The target is a DUF2442 domain-containing protein from Anaerolineae, possibly a single domain of it.

Target sequence: MNTPKVKPDRPIRVSIENGEVRVKLADGRLIGNPLEWHLWLANATPEQQANYELYPLSVFWPDLDEGLDIQGMLIGIRPKQPA

Starting binder sequence: PSEKEIAQIKIDILNDMADELFELHLKYLKYAKENGIEQGEVYEASQTYVKILYIIYKAIEALQ

Here is the predicted structure of the unmutated complex.
């Protein structure tokens, strides 16, 4: 039985605290962005914020139809903000 | 081959496709960052690969 490759930068959990969204990676690194970069997440309820799915390259919030691109976070890309 | 063996073959193919799409995503993302077009068409293409990968990973989940 083959399993998917485990990537060192795969997300394993998310937390939101102190105005930041933080993502723990499989290799032990903790990365984060200011929550204000992601208004769709900042404006969500705590229940919505807690309802996320982990994928090898991203975190997805199905209730919000939005996500975080882990590789984008690692290289410092600020996603497009609405006007 | 059993149903489980067939499902595993499908999972292996989907994972191989996902690996290739991951590399495309990274290529477009790095290009956008390196050329200062982080919010343009190339960046949007990189994000399209993320959406396709989501679909692939959902299909893998369904086979497990």
């Amino acid at each position: 039985m083959n399993t998917p490759k485990v990537k060192p930068d795969r997300p394993i959990r998310v937390s939101i605290e102190n105005g930041e969204v933080r993502v723990k990676l499989a290799d032990g690194r903790l990365i984060g962005n200011p929550l204000e970069w992601h208004l769709w997440l900042a404006n969500a309820t705590p229940e919505q914020q807690a309802n996320y799915e982990l994928y090898p390259l991203s975190v997805f919030w199905p209730d919000l139809d939005e996500g975080l691109d882990i590789q984008g976070m690692l290289i410092g890309i600020r996603p497009k903000q609405p006007a | 081959p059993s149903e489980k063996e067939i499902a595993q073959i499908k999972i292996d193919i989907l994972n191989d496709m996902a690996d290739e799409l991951f590399e495309l995503h990274l290529k477009y993302l790095k290009y956008a960052k390196e050329n200062g077009i982080e919010q343009g068409e190339v960046y949007e293409a990189s994000q399209t690969y993320v959406k396709i990968l989501y679909i692939i990973y959902k299909a893998i989940e369904a086979l497990q």

All structures and outcomes here are computed predictions rather than measurements, and real binding may differ.

The first variant changes the binder's Q to I at position 39, Y to L at position 54 and E to F at position 61, all in its second helix. Q39 hydrogen-bonds to the backbone of target R78 and touches K80, Y54 rests on target Y55 and F60, and E61 grazes target Y55. Relative to the starting design, predicted binding improves. I39 now lies against target R78, L54 keeps the aromatic partners, and F61 meets target Y55. Added nonpolar contact may help, but the pose also shifts and no edit can be singled out. This variant becomes the incumbent, the design on which further edits are made.

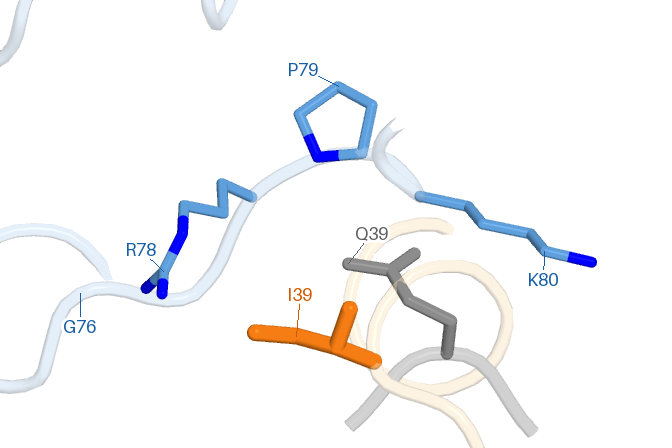
Q to I at position 39 beside target R78 and K80, with the old side chain gray, the new one orange and target residues blue. Here and below, any dashes link polar atoms that lie close in one sampled model; the discussion ignores those that don't recur across predictions.

Next come S to V at position 46 and Q to I at position 47. S46 hydrogen-bonds to target D69, and Q47 to target E66 and the G67 backbone. With these edits, the binder likely ranks far below the incumbent. It can no longer be placed reliably on the target, plausibly because neither new side chain can form those hydrogen bonds.

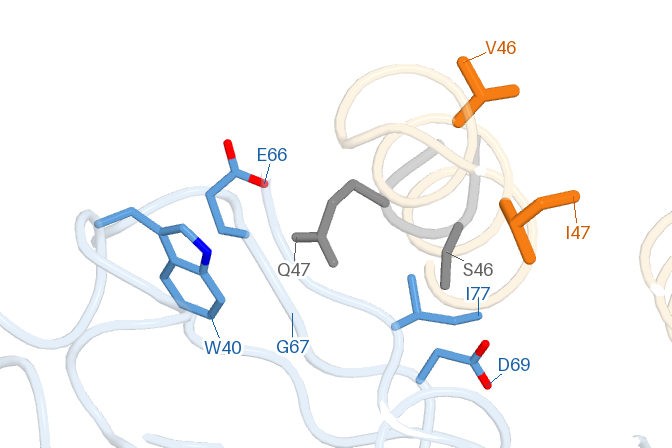
S to V at position 46 and Q to I at position 47, overlaid on the earlier pose near target E66, G67 and D69.

V to Y at position 50 enlarges a residue lying against target G67 and D69. Once this edit is made, the binder is expected to grip more loosely than the incumbent. The tyrosine adds contact with target S58 and bonds to the G67 backbone, but contacts with target H38, R78 and K80 are lost elsewhere. Its bulk may lever that part of the binder away.

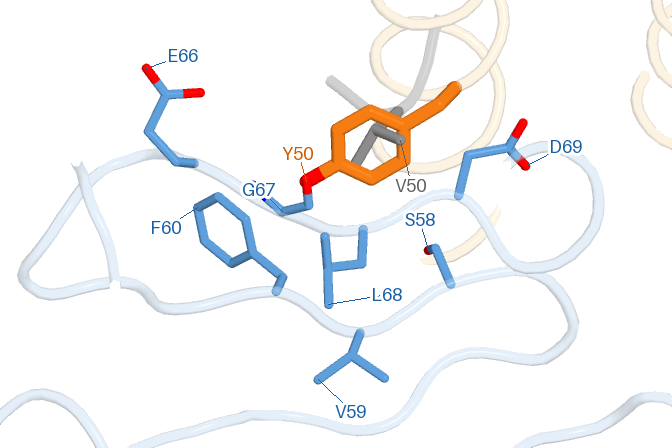
V to Y at position 50, with target S58, G67 and D69.

Y to W at position 57 is paired with K to E at position 58. Binder Y57 rests on target Y55 and P56, while K58 only brushes target E53 and Y55. Taken together, the edits are predicted to disfavor binding strongly. No dependable pose emerges. The larger ring may fit poorly, or the glutamate may repel target E53.

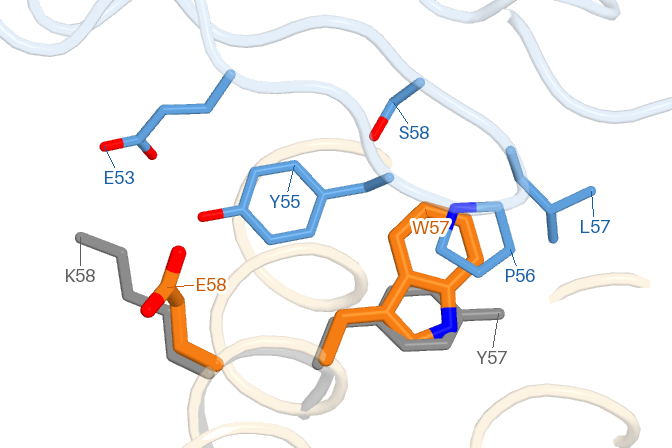
Y to W at position 57 and K to E at position 58, overlaid on the earlier pose near target E53, Y55 and P56.

Another variant combines S to Y at position 46, V to T at position 50 and F to V at position 61. S46 bonds to target D69, V50 touches target G67 and D69, and F61 leans on target Y55. When these edits enter the incumbent, predicted binding declines sharply. Y46 spreads over target L68, D69, G72 and I77, T50 keeps only target G67, and V61 has no steady partner. Binder H25 and Q47 lose their hydrogen bonds, suggesting that the large ring disturbs its polar neighbors, though the other edits may contribute.

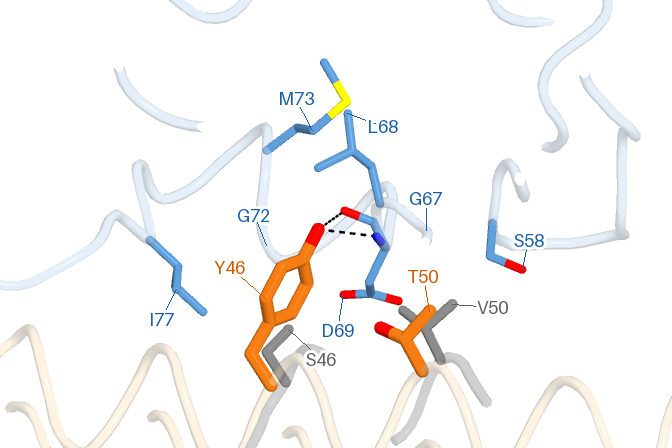
S to Y at position 46 and V to T at position 50, with target G67, L68, D69 and I77.

E to D at position 38 comes with Y to F at position 43. E38, in the binder's loop, touches target K80. Y43 hydrogen-bonds to target H38 and W40 and nestles against H38, I77, R78 and P79. Relative to the incumbent, modelled binding deteriorates. F43 keeps the packing but lacks the bonding hydroxyl, and the shorter D38 hardly reaches target K80. Either loss could matter.

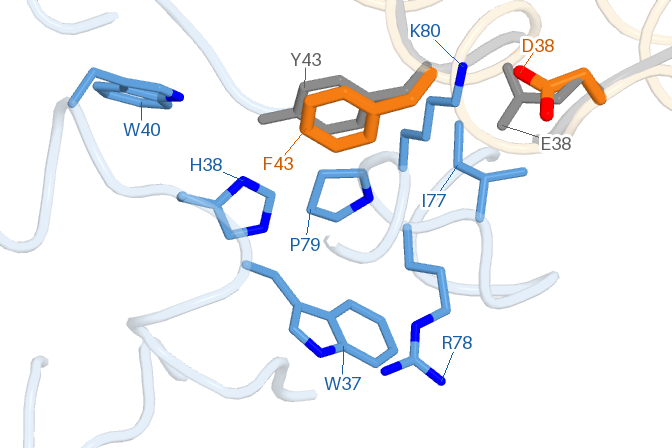
E to D at position 38 and Y to F at position 43, with target H38, W40 and K80.

The next edits are F to H at position 22, E to S at position 38 and I to Q at position 39. F22, in the first helix, touches target K7, P8 and L57, while E38 and I39 touch target K80 and R78 respectively. With these edits, the binder likely ranks below the incumbent. H22 retains only target L57, S38 has no lasting contact, and Q39 bonds to the backbone of target R78. Reduced packing may outweigh that bond.

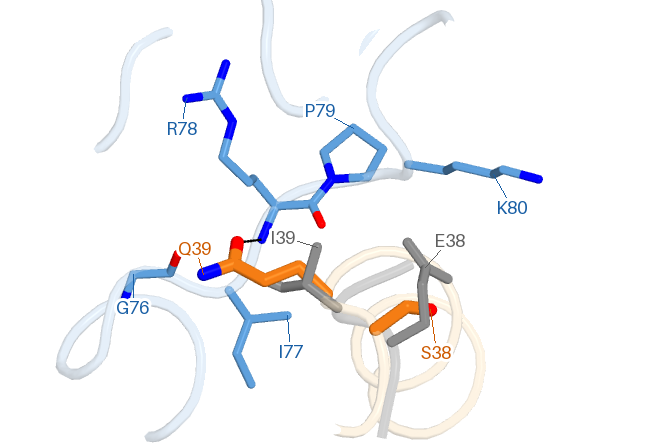
E to S at position 38 and I to Q at position 39, with target R78 and K80.

S to P at position 46 replaces the serine that bonds to target D69. Once it is made, the binder is expected to hold on far more loosely than the incumbent. Proline touches target D69, I77 and P79, but the hydrogen bond goes, as does binder D19's salt bridge to target K7. Proline lacks a backbone amide hydrogen and probably distorts the helix.

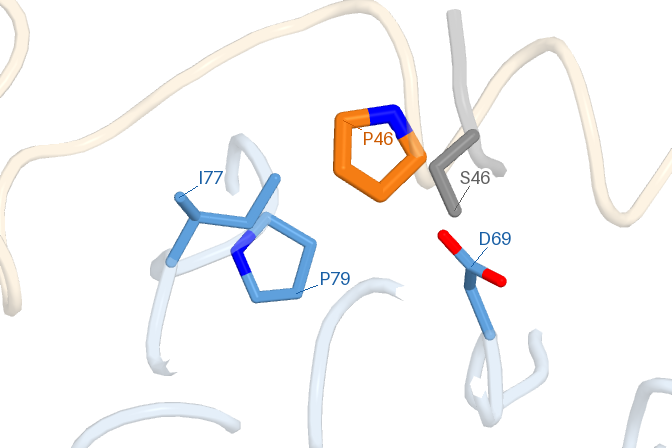
S to P at position 46, with target D69, I77 and P79.

F to H at position 22 returns, now with H to Y at position 25. F22 contacts target K7, P8 and L57, and H25 hydrogen-bonds to target D69. As a pair, the edits are predicted to favor binding, and both are carried forward. H22 touches only target L57, while Y25 both bonds to target D69 and lies against it. Binder S46 gives up its own bond to that aspartate. The tyrosine's fuller contact is a plausible explanation, although neither edit is tested alone.

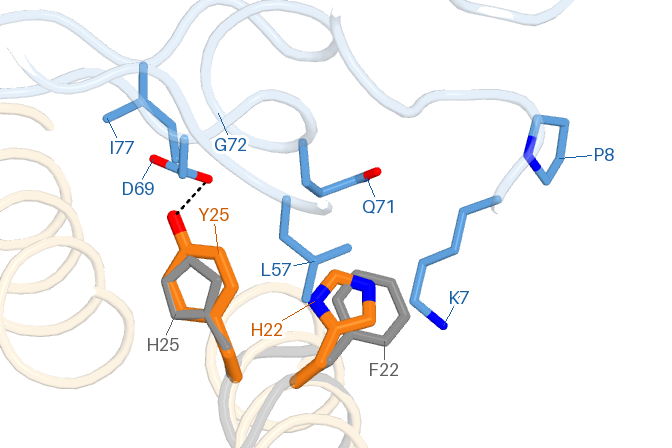
F to H at position 22 and H to Y at position 25, with target K7, L57 and D69.

Y to T at position 43, Q to R at position 47 and K to R at position 51 come together. Y43 bonds to target H38 and W40 and covers the loop from I77 to P79, Q47 bonds to target E66, and K51 pairs with target D65. When these edits are introduced, predicted binding declines. The arginines form salt bridges to that acidic patch, but T43 reaches only target P79. Charge pairing seemingly cannot make up for the missing tyrosine.

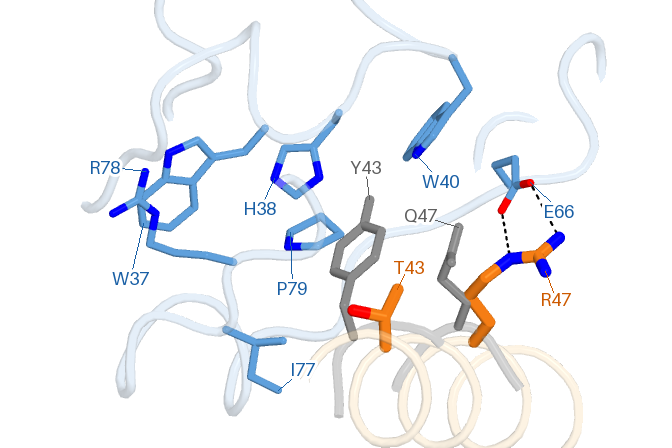
Y to T at position 43 and Q to R at position 47, with target H38, W40, E66 and P79.

L to Y at position 54 restores the starting residue where leucine sits against target Y55 and F60. Relative to the incumbent, computed binding improves, and the edit is kept. Tyrosine has the same partners, while binder V50 gains target F60 and K51 moves its salt bridge from target D65 to E66. A side chain with a polar end may suit this spot better than leucine.

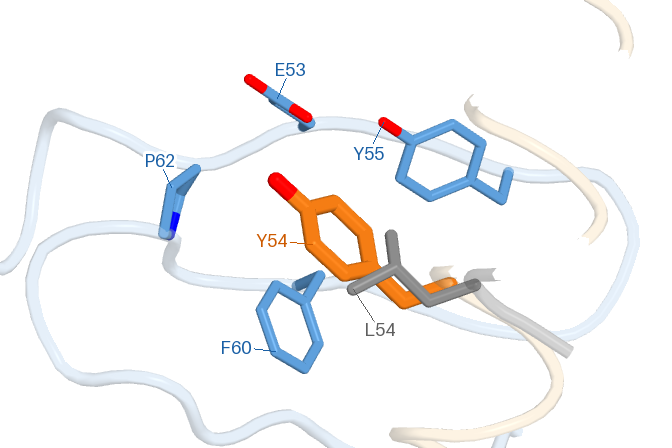
L to Y at position 54, with target Y55 and F60.

F to E at position 61 alters a residue that now has no steady target contact. With this edit, the binder likely ranks alongside the incumbent, which stays. The glutamate hydrogen-bonds to target Y55 but approaches the like-charged target E53, so the effects may cancel.

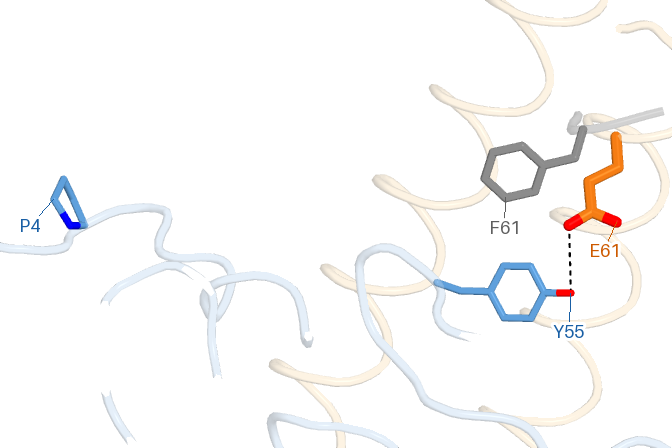
F to E at position 61, with target P4 and Y55.

Q to K at position 8 changes a first-helix residue that makes no consistent contact. Once it is made, the binder is expected to grip about as tightly as the incumbent. Lysine finds no partner either, which probably explains the result, and it is not kept.

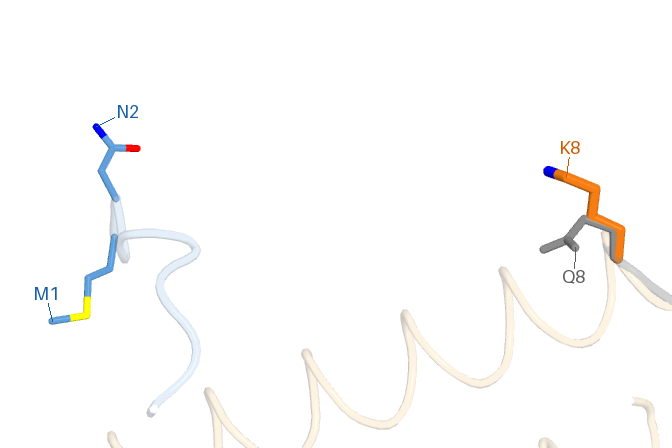
Q to K at position 8, with target M1 and N2.

Y to G at position 57 removes the ring resting on target Y55 and P56. Taken on its own, the edit appears neutral for predicted binding, and the incumbent stands. Glycine scarcely reaches target Y55, so the ring's contacts seem to contribute little.

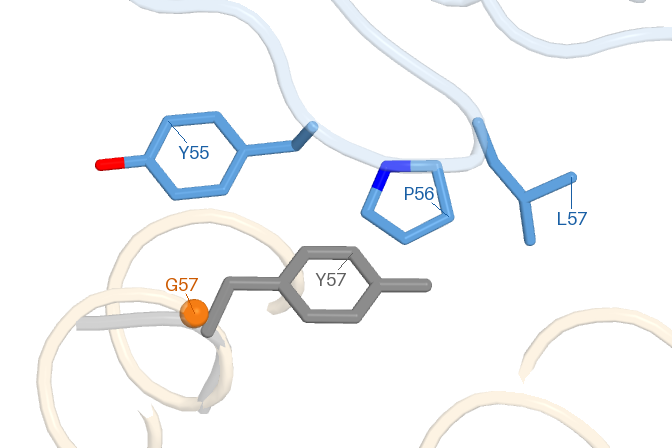
Y to G at position 57, with target Y55, P56 and L57.

A to I at position 18 joins S to A at position 46 and F to E at position 61. A18 grazes target L57, S46 now rests on target I77, and F61 has no stable partner. When these edits enter the incumbent, predicted binding improves, and all are carried forward. I18 still only grazes target L57, A46 keeps target I77, and E61 bonds to target Y55. Elsewhere, binder H22 and Q47 gain bonds to the backbone of target V6 and G67 respectively, and K58 pairs with target E53. Since the edit at 61 is neutral alone, the others probably contribute, perhaps through alanine's preference for helices.

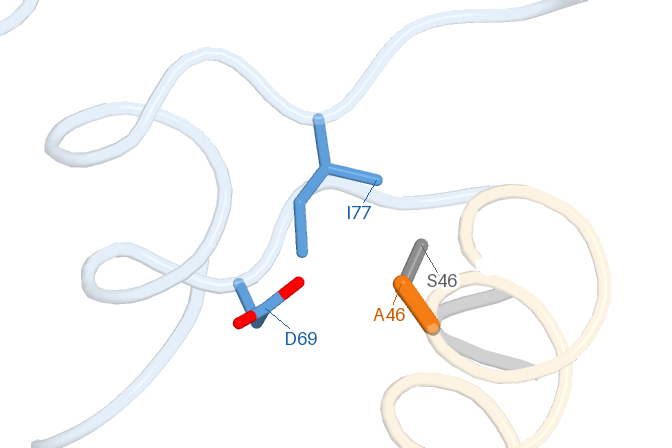
S to A at position 46, with target D69 and I77.

Y to N at position 54 shrinks the residue lying on target Y55 and F60. Relative to the incumbent, modelled binding is essentially unchanged, and tyrosine stays. Asparagine keeps target F60, while binder K58 and E61 add contacts with target Y55 that may compensate. An aromatic ring seems not to be essential here.

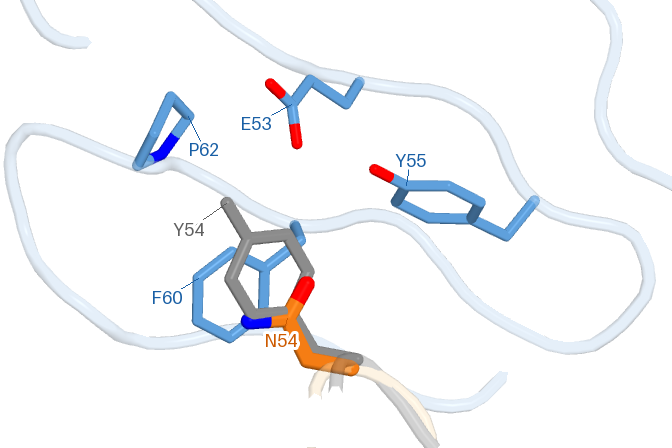
Y to N at position 54, with target Y55 and F60.

L to T at position 26 accompanies Y to R at position 49. L26 touches target V6 and Q71, and Y49 lies against target D69. With these edits, the binder likely ranks below the incumbent. R49 forms a salt bridge with target D69, but T26 disengages, and binder H22 and L29 lose contacts too. The first helix may be less well seated.

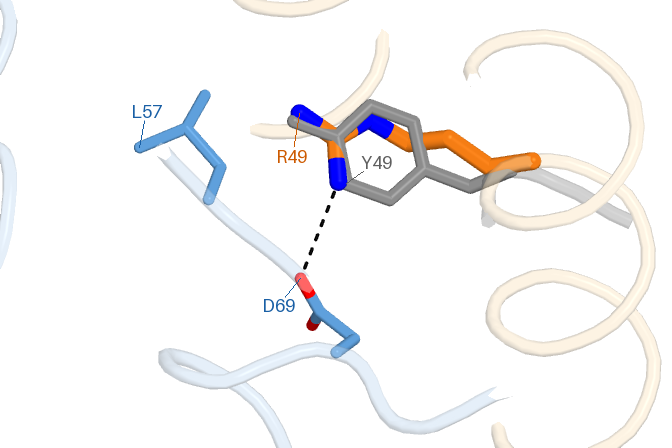
Y to R at position 49, with target L57 and D69.

D to N at position 12 is tried with K to R at position 58. D12 has no regular partner, and K58 forms a salt bridge with target E53. Once these edits are made, the expected grip is about the same, and neither is kept. Neither new residue contacts the target steadily, suggesting that this bridge is dispensable.

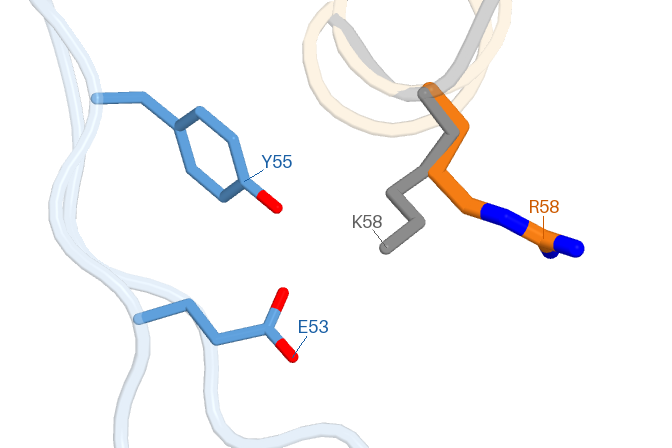
K to R at position 58, with target E53 and Y55.

K to E at position 51 and K to S at position 58 replace lysines paired with target E66 and E53 respectively. Taken together, they are predicted to disfavor binding heavily, and no trustworthy pose results. Because the bridge from position 58 seems dispensable, the likelier cause is a negative charge facing target D65 and E66.

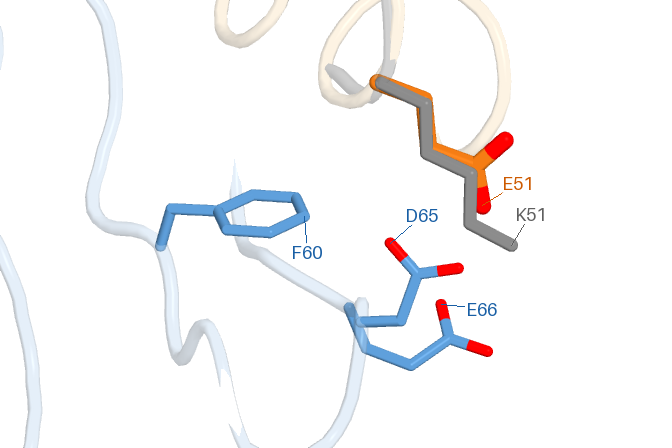
K to E at position 51, overlaid on the earlier pose near target D65 and E66.

The best design overall is the last incumbent, which is predicted to bind far better than the start. It carries A to I at position 18, F to H at position 22, H to Y at position 25, Q to I at position 39 and S to A at position 46. Positions 54 and 61 have returned to their starting residues.

Final binder sequence: PSEKEIAQIKIDILNDMIDELHELYLKYLKYAKENGIEIGEVYEAAQTYVKILYIIYKAIEALQ

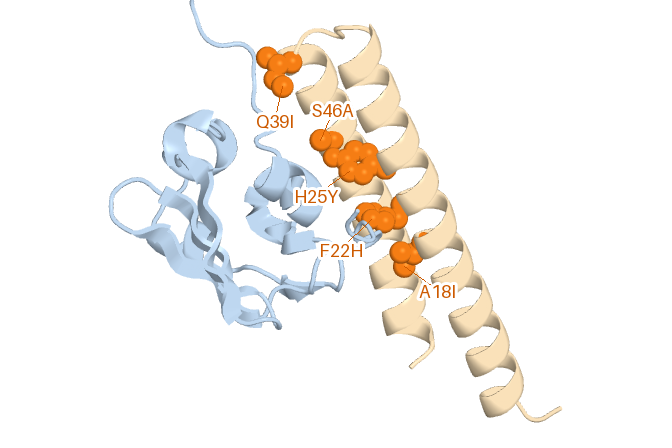
The whole final complex, with the target pale blue, the binder pale orange and side chains that differ from the start as orange spheres.

The predictions favor a binder whose second helix follows the target from D65 to D69 and meets its loop from I77 to K80. Binder position 43 suits tyrosine, with its ring against that loop and its hydroxyl bonded to target H38 and W40. Positions 46 and 50 suit compact residues such as alanine and valine. Facing target E66, position 47 favors a hydrogen-bonding side chain and position 51 a positive one. On the first helix, the favored combination is histidine at 22, tyrosine at 25 against target D69, and leucine at 26 against target V6 and Q71. Several of these preferences are inferred from combined edits.

Position 54 does well with tyrosine or asparagine and less well with leucine, while positions 8, 12, 57, 58 and 61 each tolerate some change. The predictions argue against proline at 46, bulky rings at 46 or 50, removing the polar groups at 43 and 47, and placing negative charge opposite target D65 and E66. They also disfavor tryptophan at 57 combined with glutamate at 58.